# Shaping an antibody Fv around a lipoprotein's tyrosine

A tyrosine in a helix near the target's C-terminus defines this site, with loops from both antibody chains gathered around it. The target is a lipoprotein, possibly just one domain of it.

Target sequence: MKKWIVMGCIVLLAACAASESQLVQEGNWYQIGYQDAVTGHTQRSYKSLMELGSAKLGDYEQGYQKGLEQYCNPDVAYQIGLSGQYYEGICEGTEQAQRFRMEWQRGWNEYNQ

Starting Fv: VH: QVQLQESGPGLVKPSETLSLTCTVSGFSVSSYALHWVRQAPGKGLEWLGVIFTSGVTMYNTPFTSRLTISVDTSKNQFSLKLSSVTAADTAVYYCARSKKRVFDHWGQGTLVTVSS VL: EIVLTQSPDFQSVTPKEKVTITCRASQSVSDNLHWYQQKPDQSPKLLIKHASQSVSGIPSRFSGSGSGTDFTLTINSLEAEDAATYYCQQSMILPYTFGQGTKLEIK

Predicted structure:
């Protein structure tokens, strides 16, 4: 049974992302939104996005929603909590919200022992 | 009195597996999160990984494919195995326990040299 | 991962002087920042936990302050036995990380 890849997968997904300044230069606001969601961060305000560049807000939201589908998986929520990553509540309002929160809390409680 | 003590071979050949044991007293290995930390000669501290009281392990990213941390409750010990070692793995290896995410007790450390 | 940057890397100091060492985190760690002392050929020893909390058995001349990204370890009246390397460590998120260390020597 191989139990050794969990933290690496989460970290590798975040580490493989193009830099934010590179994505802004490319105009890839979909990927910026996707990256915010898969790293567990709340959506940025319109003002915050426009300070980065000429934000394509529709693209940002579409990317963010896609990233939520990946992030809000209760099967990995325990490991997110166990790594010490705080839950910013981004899965509230999704079908998986209660299961995600419960599994995250279980990992978080063990992390903080 | 809480104590941790590392033991194992001080010399390991390249490509082989580094294997260390931490023997603890004054507490049960099943009651605390247990860690390995290393320090290359003249360098800083590097966290390698943890085994939690549940038995779940978490490893630092560079080590996810090579590191195994395990516990033996009958001997009150936990261990480190690091496969495919190179000279870059030469370091003093410390075992430590944590309480509330703080390393409150450390072993004395054991130097492991990787050399042909 | 959270990078911790200490300053200075090295300091030669006179006994009885006040010494400050800083640790800056690449993102907020709240108060999850701890300080360790390591003397030559010894394991690290916990000095300050959770930014500013005292540790039993540690002389009162050691104190810590800060939160978020900027933290300070203070030695209010340096003693000769305080010659050592000092490390900050964050426990906000795995992987745990350490600062690169600050070496204090006695003039």
């Amino acid at each position: 049974m191989k139990k050794w890849i969990v933290m690496g997968c989460i970290v590798l997904l975040a580490a493989c992302a193009a830099s934010e300044s590179q994505l802004v230069q490319e105009g890839n606001w979909y990927q910026i939104g996707y990256q915010d969601a898969v790293t567990g961060h709340t959506q940025r305000s319109y003002k915050s996005l426009m300070e980065l560049g000429s934000a394509k807000l529709g693209d940002y939201e579409q990317g963010y929603q896609k990233g939520l589908e990946q992030y809000c998986n209760p099967d990995v929520a325990y490991q997110i909590g166990l790594s010490g990553q705080y839950y910013e509540g981004i899965c509230e309002g999704t079908e998986q919200a209660q299961r995600f929160r419960m599994e995250w809390q279980r990992g978080w409680n063990e992390y903080n022992q | 009195q809480v104590q941790l003590q590392e033991s194992g071979p001080g010399l390991v050949k390249p490509s082989e597996t580094l294997s260390l044991t931490c023997t603890v007293s004054g507490f049960s290995v099943s009651s605390y999160a247990l860690h390995w930390v290393r320090q290359a000669p003249g360098k800083g501290l590097e966290w390698l990984g943890v085994i939690f009281t549940s038995g779940v392990t978490m490893y630092n990213t560079p080590f996810t494919s090579r590191l195994t941390i395990s516990v033996d409750t009958s001997k009150n010990q936990f261990s480190l195995k690091l496969s495919s070692v190179t000279a870059a793995d030469t370091a003093v290896y410390y075992c430590a326990r944590s309480k509330k995410r703080v390393f409150d007790h450390w072993g004395q450390g054991t130097l492991v040299t990787v050399s042909s | 991962e959270i990078v911790l940057t200490q300053s200075p890397d090295f300091q030669s100091v006179t006994p009885k002087e006040k010494v400050t060492i800083t640790c800056r985190a690449s993102q907020s760690v709240s108060d999850n920042l701890h300080w360790y002392q390591q003397k030559p050929d010894q394991s690290p020893k916990l000095l300050i936990k959770h930014a500013s909390q005292s540790v039993s058995g540690i002389p009162s001349r050691f104190s810590g302050s800060g939160s978020g990204t900027d933290f300070t370890l203070t030695i209010n009246s340096l003693e000769a036995e305080d010659a050592a390397t000092y490390y900050c460590q964050q426990s906000m998120i795995l992987p745990y990380t350490f600062g690169q260390g600050t070496k204090l020597e006695i003039k």

That tyrosine is target Tyr111. Binder residues are marked heavy or light, and numbering runs sequentially along each chain. All structures and outcomes here are computed predictions, judged at the interface, and none is measured. Each candidate is made from the best design so far, called the template, and compared with it.

## Candidate 1: heavy Arg101→Tyr

Heavy Arg101, in CDR-H3, rests against target Tyr111 and hydrogen-bonds to target Asn112. The binder bearing tyrosine here is predicted to stick to the target worse than the template.

The candidate cannot be placed reliably, so its contacts are unknown. A rigid ring may be unable to copy arginine's combination of flexible reach and polar tip.

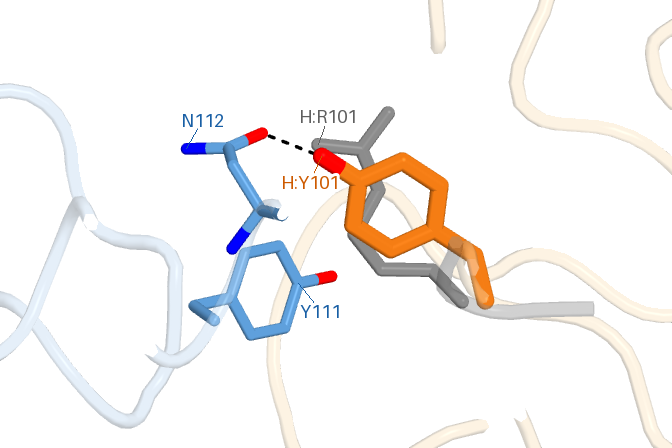
Heavy Arg101→Tyr beside target Tyr111 and Asn112, with the old side chain gray, the new one orange and target residues blue. Here and below, any dashes link polar atoms that lie close in one sampled model; the text goes by what most predictions agree on, which may be fewer bonds.

## Candidate 2: heavy Thr53→Asp, Tyr59→Phe and Arg101→Ala

In CDR-H2, heavy Thr53 hydrogen-bonds to target Gln113, while heavy Tyr59 has no consistent partner. Heavy Arg101 meets target Tyr111 and Asn112. The computed binding outlook for these swaps is likely negative.

No dependable arrangement emerges. Alanine presumably forfeits arginine's contacts, though the other swaps could also contribute.

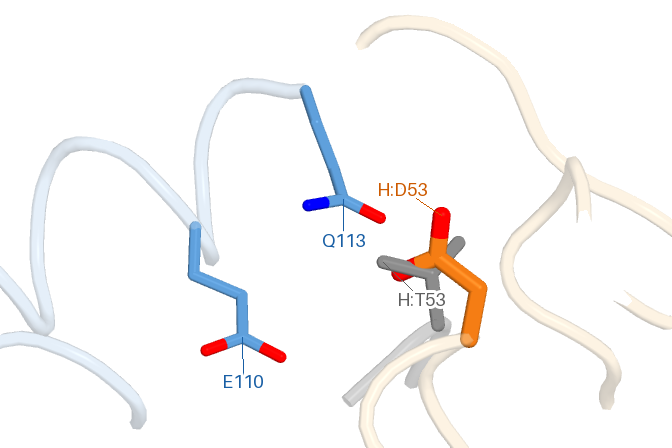
Heavy Thr53→Asp, laid onto the template's pose, near target Glu110 and Gln113.

## Candidate 3: heavy Ser54→Lys and Met58→Leu

Both positions lie in CDR-H2, where heavy Ser54 hydrogen-bonds to target Glu110 and heavy Met58 leans on target Leu82 and Ser83. With these swaps in place, the target is predicted to be engaged less well than by the template.

The binding geometry is uncertain. Lysine near glutamate sounds attractive, but it may be too long to replace serine's close hydrogen bonding. Branched leucine could also fit differently from methionine.

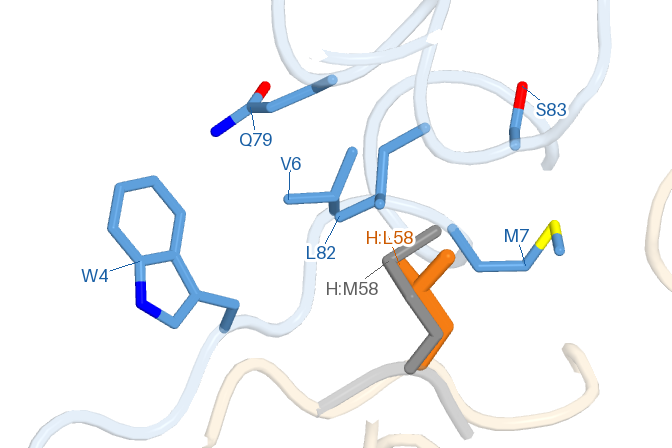
Heavy Met58→Leu among target residues including Leu82 and Ser83.

## Candidate 4: heavy Phe52→Ala and Tyr59→Val

Heavy Phe52 of CDR-H2 sits against target Leu82, Glu110 and Tyr111, whereas heavy Tyr59 makes no lasting contact. In this binder, the pair reduces predicted binding.

Modelling yields no trustworthy placement. Removing a ring that bridges two helical stretches of the target probably leaves a hollow, although that swap is not tested alone.

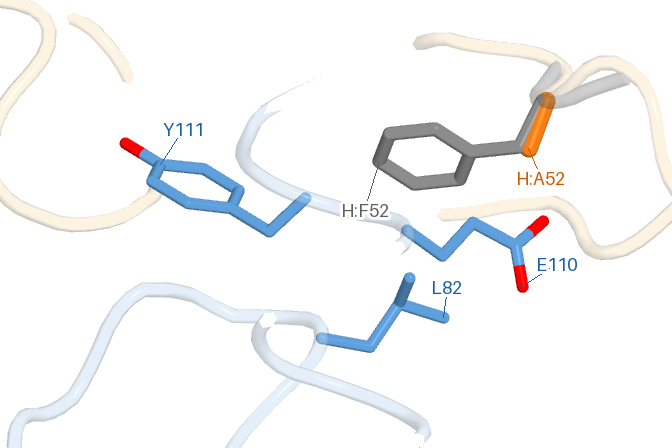
Heavy Phe52→Ala, superimposed on the template's pose, with target Leu82, Glu110 and Tyr111.

## Candidate 5: heavy Arg101→Gly and light Leu94→Tyr

Heavy Arg101 contacts target Tyr111 and Asn112. Light Leu94, in CDR-L3, touches target Ser83 and Tyr111 and shares a backbone hydrogen bond with that serine. One would expect this candidate to bind more weakly than the template.

Its position on the target is unresolved. Glycine removes one side chain beside target Tyr111 while tyrosine enlarges another, and either might spoil the fit. The starting design remains the template.

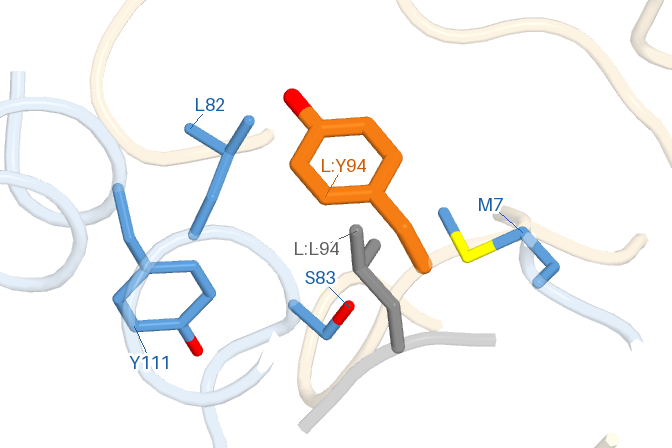
Light Leu94→Tyr with target Met7, Leu82, Ser83 and Tyr111.

## Candidate 6: heavy Thr57→Glu

Heavy Thr57 sits in CDR-H2 without a regular target partner. The binder bearing glutamate here is predicted to stick better than the template, and it becomes the new template.

Heavy Glu57 grazes target Lys3 and Trp4 on the N-terminal strand, while light Met92 loses its backbone hydrogen bond to target Tyr111. Attraction to the lysine's positive charge is plausible, but such faint contact explains little by itself.

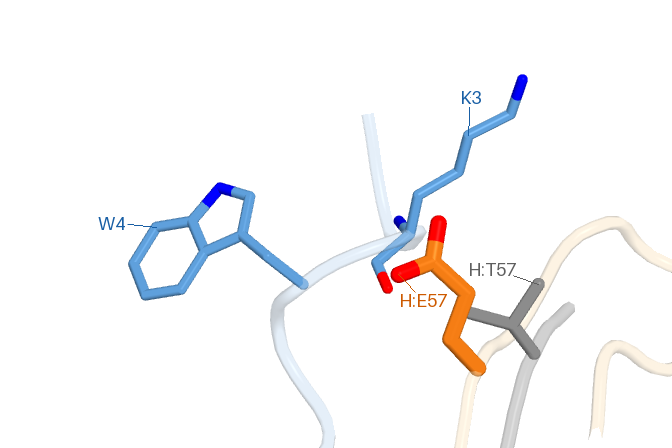
Heavy Thr57→Glu beside target Lys3 and Trp4.

## Candidate 7: heavy Phe52→Leu and Gly55→Trp

Heavy Phe52 lies against target Leu82, Glu110 and Tyr111, and heavy Gly55, in the same loop, just brushes target Lys3. The predicted binding outlook is likely strongly negative.

No convincing complex forms in the prediction. Leucine lacks the broad aromatic face, and tryptophan may strain a turn suited to glycine, but their effects cannot be separated.

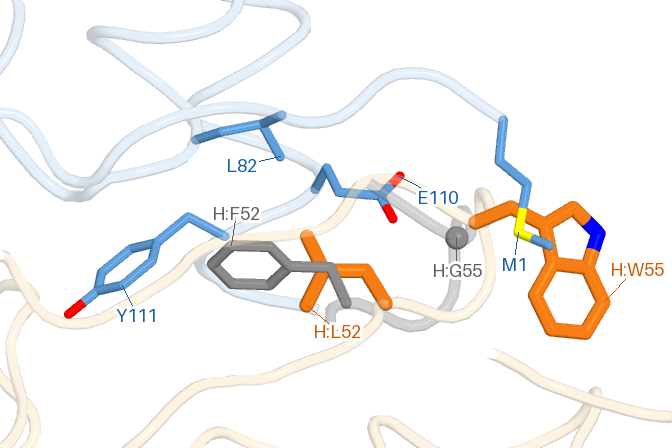
Heavy Phe52→Leu and Gly55→Trp with target Met1, Leu82, Glu110 and Tyr111.

## Candidate 8: light Asn32→Tyr and Ser91→His

Light Asn32, in CDR-L1, has no persistent contact, and light Ser91, in CDR-L3, makes a backbone hydrogen bond to target Tyr111. With both swaps in place, the target is modelled as better engaged than by the template, so both carry forward.

Light His91 keeps the backbone bond, and light Tyr32 finds no steady partner. Light Met92 regains its bond to target Tyr111, while light Leu94 slips off that ring. The larger side chains may reshape the loops, but the contacts offer no clear explanation.

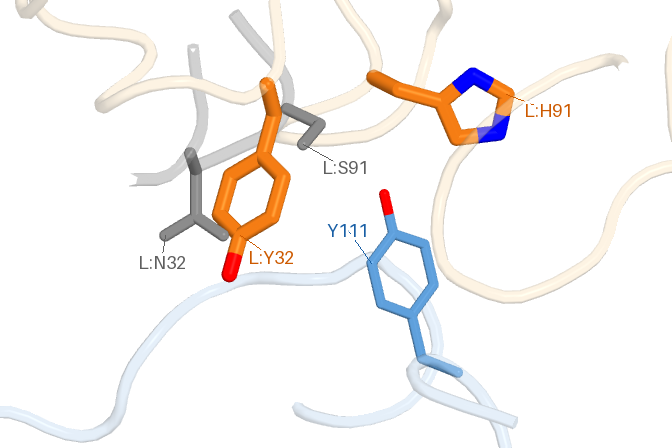
Light Ser91→His and Asn32→Tyr with target Tyr111.

## Candidate 9: heavy Lys99→Tyr and light Tyr96→Pro

Heavy Lys99 of CDR-H3 rests on target Gln113. Light Tyr96 of CDR-L3 both touches and hydrogen-bonds to target Tyr111. In this binder, the swaps boost predicted binding and join the template.

Heavy Tyr99 only skims target Gln113, and light Pro96 has no sustained contact. However, light His91 and Leu94 now press against target Tyr111. Proline may make room or settle the loop, letting its neighbours more than repay the lost contacts.

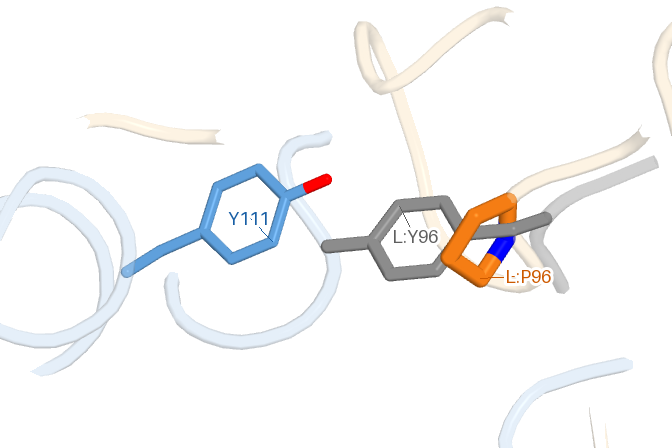
Light Tyr96→Pro beside target Tyr111.

## Candidate 10: heavy Glu57→Thr and light Leu94→Tyr

Heavy Glu57 now pairs backbone to backbone with target Trp4. Light Leu94 does likewise with target Ser83 and contacts target Val6, Ser83 and Tyr111. One would expect this candidate to bind far more weakly than the template.

There is no reliable pose to inspect. Undoing the favorable glutamate swap probably costs something. Tyrosine at light 94 again accompanies a loss, which suggests crowding without proving it.

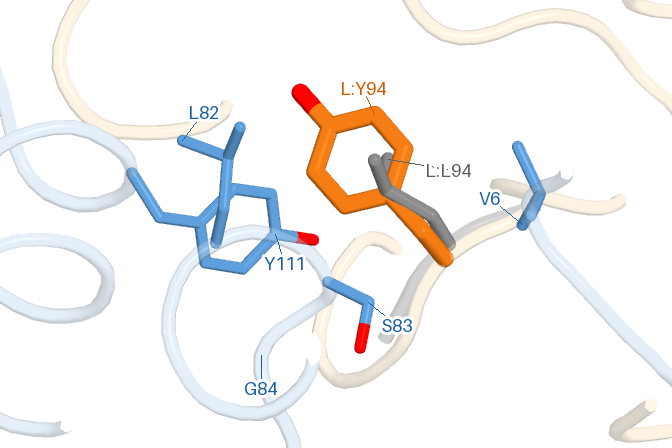
Light Leu94→Tyr, laid onto the template's pose, with target residues including Val6, Ser83 and Tyr111.

## Candidate 11: heavy Met58→Phe and light Leu94→Met

Heavy Met58 nestles among target Trp4, Val6, Gln79 and Leu82, while light Leu94 meets target Val6, Ser83 and Tyr111. The binder bearing both swaps is predicted to stick less well than the template.

Heavy Phe58 contacts target Met7, Leu82 and Ser83. Light Met94 trades target Val6 for Met7 and keeps its other contacts, including the backbone bond. A stiff ring at heavy 58 may suit the space between strand and helix less well than flexible methionine.

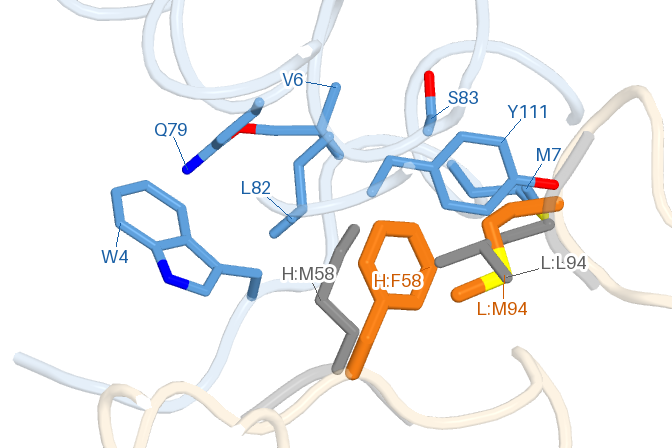
Heavy Met58→Phe and light Leu94→Met with target residues including Val6, Met7, Leu82, Ser83 and Tyr111.

## Candidate 12: heavy Phe52→Tyr and light Ile93→Asn

Heavy Phe52 touches target Leu82, Glu110 and Tyr111, and light Ile93, in CDR-L3, covers target Gly84. The modelled binding outlook is likely negative.

Heavy Tyr52 keeps the same partners, light Asn93 hydrogen-bonds to the backbone of target Gly84, and heavy Thr53 gains packing and a backbone bond with target Gln113. These gains do not explain the decline. Perhaps stripping water from the new polar groups costs more than the bonds return.

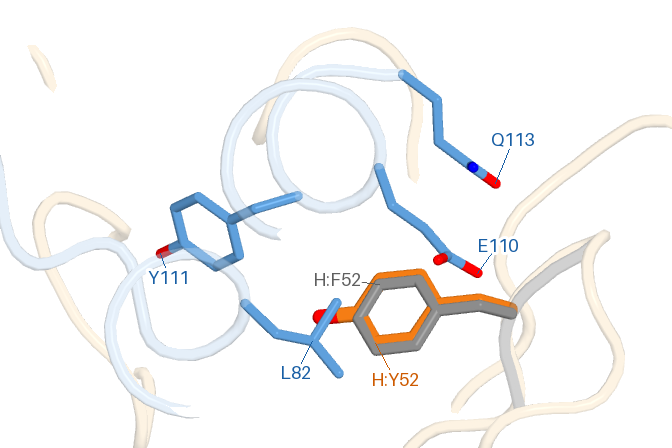
Heavy Phe52→Tyr with target Leu82, Glu110, Tyr111 and Gln113.

## Candidate 13: heavy Ser98→Thr, light Asp31→Asn and light Leu94→Gln

Neither heavy Ser98 in CDR-H3 nor light Asp31 in CDR-L1 consistently reaches the target. Light Leu94 contacts target Val6, Ser83 and Tyr111. With these swaps in place, predicted engagement is better than the template's, and all three are kept.

Heavy Thr98 and light Asn31 still lack steady partners. Light Gln94 lies against target Met7, Ser83 and Tyr111, preserving the backbone bond. Heavy Met58 exchanges target Val6 for Met7 and Ser83, and heavy Val56 leaves target Trp4. Methionine at light 94 has the same partners in candidate 11, so the gain may instead reflect glutamine's polarity or indirect effects of the other swaps.

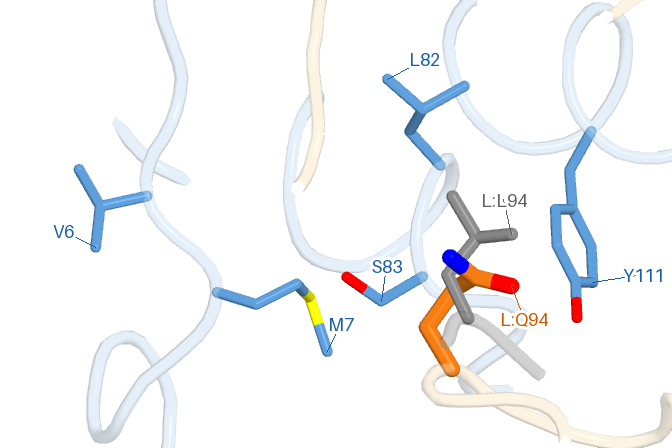
Light Leu94→Gln with target Val6, Met7, Leu82, Ser83 and Tyr111.

## Candidate 14: heavy Arg101→Tyr

In the updated template, heavy Arg101 still leans on target Tyr111 and hydrogen-bonds to target Asn112. In this binder, tyrosine sharply reduces predicted binding.

As in candidate 1, no credible placement results. A loss from the same lone swap in two backgrounds suggests that arginine's reach, charge or hydrogen bonding matters here.

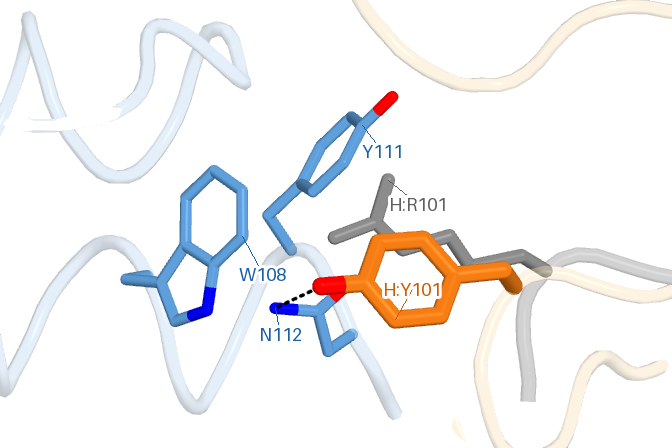
Heavy Arg101→Tyr with target Trp108, Tyr111 and Asn112.

## Candidate 15: heavy Val56→Ile and light Tyr32→Asn

Heavy Val56 of CDR-H2 tucks against target Ile5, Tyr78 and Leu82, while light Tyr32 makes glancing contact with target Asn112. One would expect this candidate to bind much more weakly than the template.

Its contacts cannot be assigned with confidence. Isoleucine may overfill a snug hydrophobic space, or reverting light Tyr32 may remove support for nearby loops.

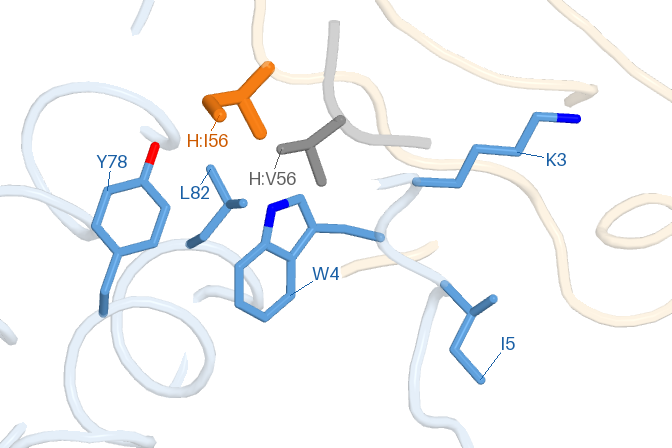
Heavy Val56→Ile with target residues including Ile5, Tyr78 and Leu82.

## What the predictions favor

The best design overall is candidate 13: VH: QVQLQESGPGLVKPSETLSLTCTVSGFSVSSYALHWVRQAPGKGLEWLGVIFTSGVEMYNTPFTSRLTISVDTSKNQFSLKLSSVTAADTAVYYCARTYKRVFDHWGQGTLVTVSS VL: EIVLTQSPDFQSVTPKEKVTITCRASQSVSNYLHWYQQKPDQSPKLLIKHASQSVSGIPSRFSGSGSGTDFTLTINSLEAEDAATYYCQQHMIQPPTFGQGTKLEIK

It carries heavy Thr57→Glu, Ser98→Thr and Lys99→Tyr, plus light Asp31→Asn, Asn32→Tyr, Ser91→His, Leu94→Gln and Tyr96→Pro. Its predicted binding is far better than the starting design's, with moderate confidence in the modelled interface.

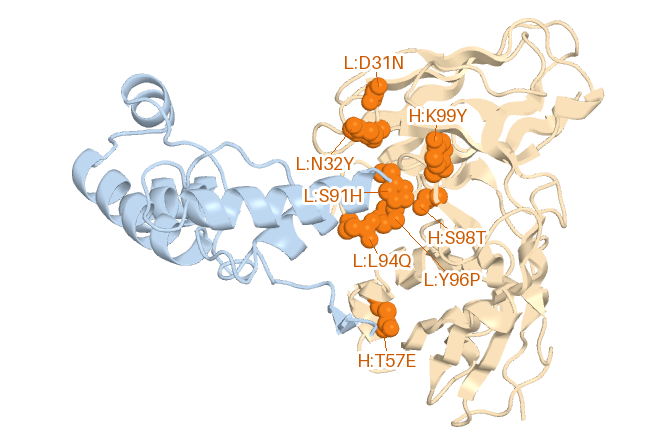
The whole final complex, with the target pale blue, the binder pale orange and side chains that differ from the start as orange spheres.

The predictions favor enclosing target Tyr111 with phenylalanine at heavy 52, arginine at heavy 101, and a light loop carrying His91, Gln94 and the non-contacting Pro96. Small hydroxyl side chains at heavy 53 and 54 hydrogen-bond to target Gln113 and Glu110 respectively. The backbones of heavy Lys100 and light Gln94 hold target Gln113 and Ser83.

Toward target Leu82 and the N-terminal segment, they favor compact valine at heavy 56, flexible methionine at heavy 58, and glutamate at heavy 57, whose backbone ends up paired with target Ile5. That glutamate is the only gain traced to a single swap.

The clearest swap to avoid is heavy Arg101→Tyr. Combined swaps also argue, less directly, against replacing heavy Phe52, enlarging heavy 54 through 56, or putting an aromatic ring at heavy 58 or light 94.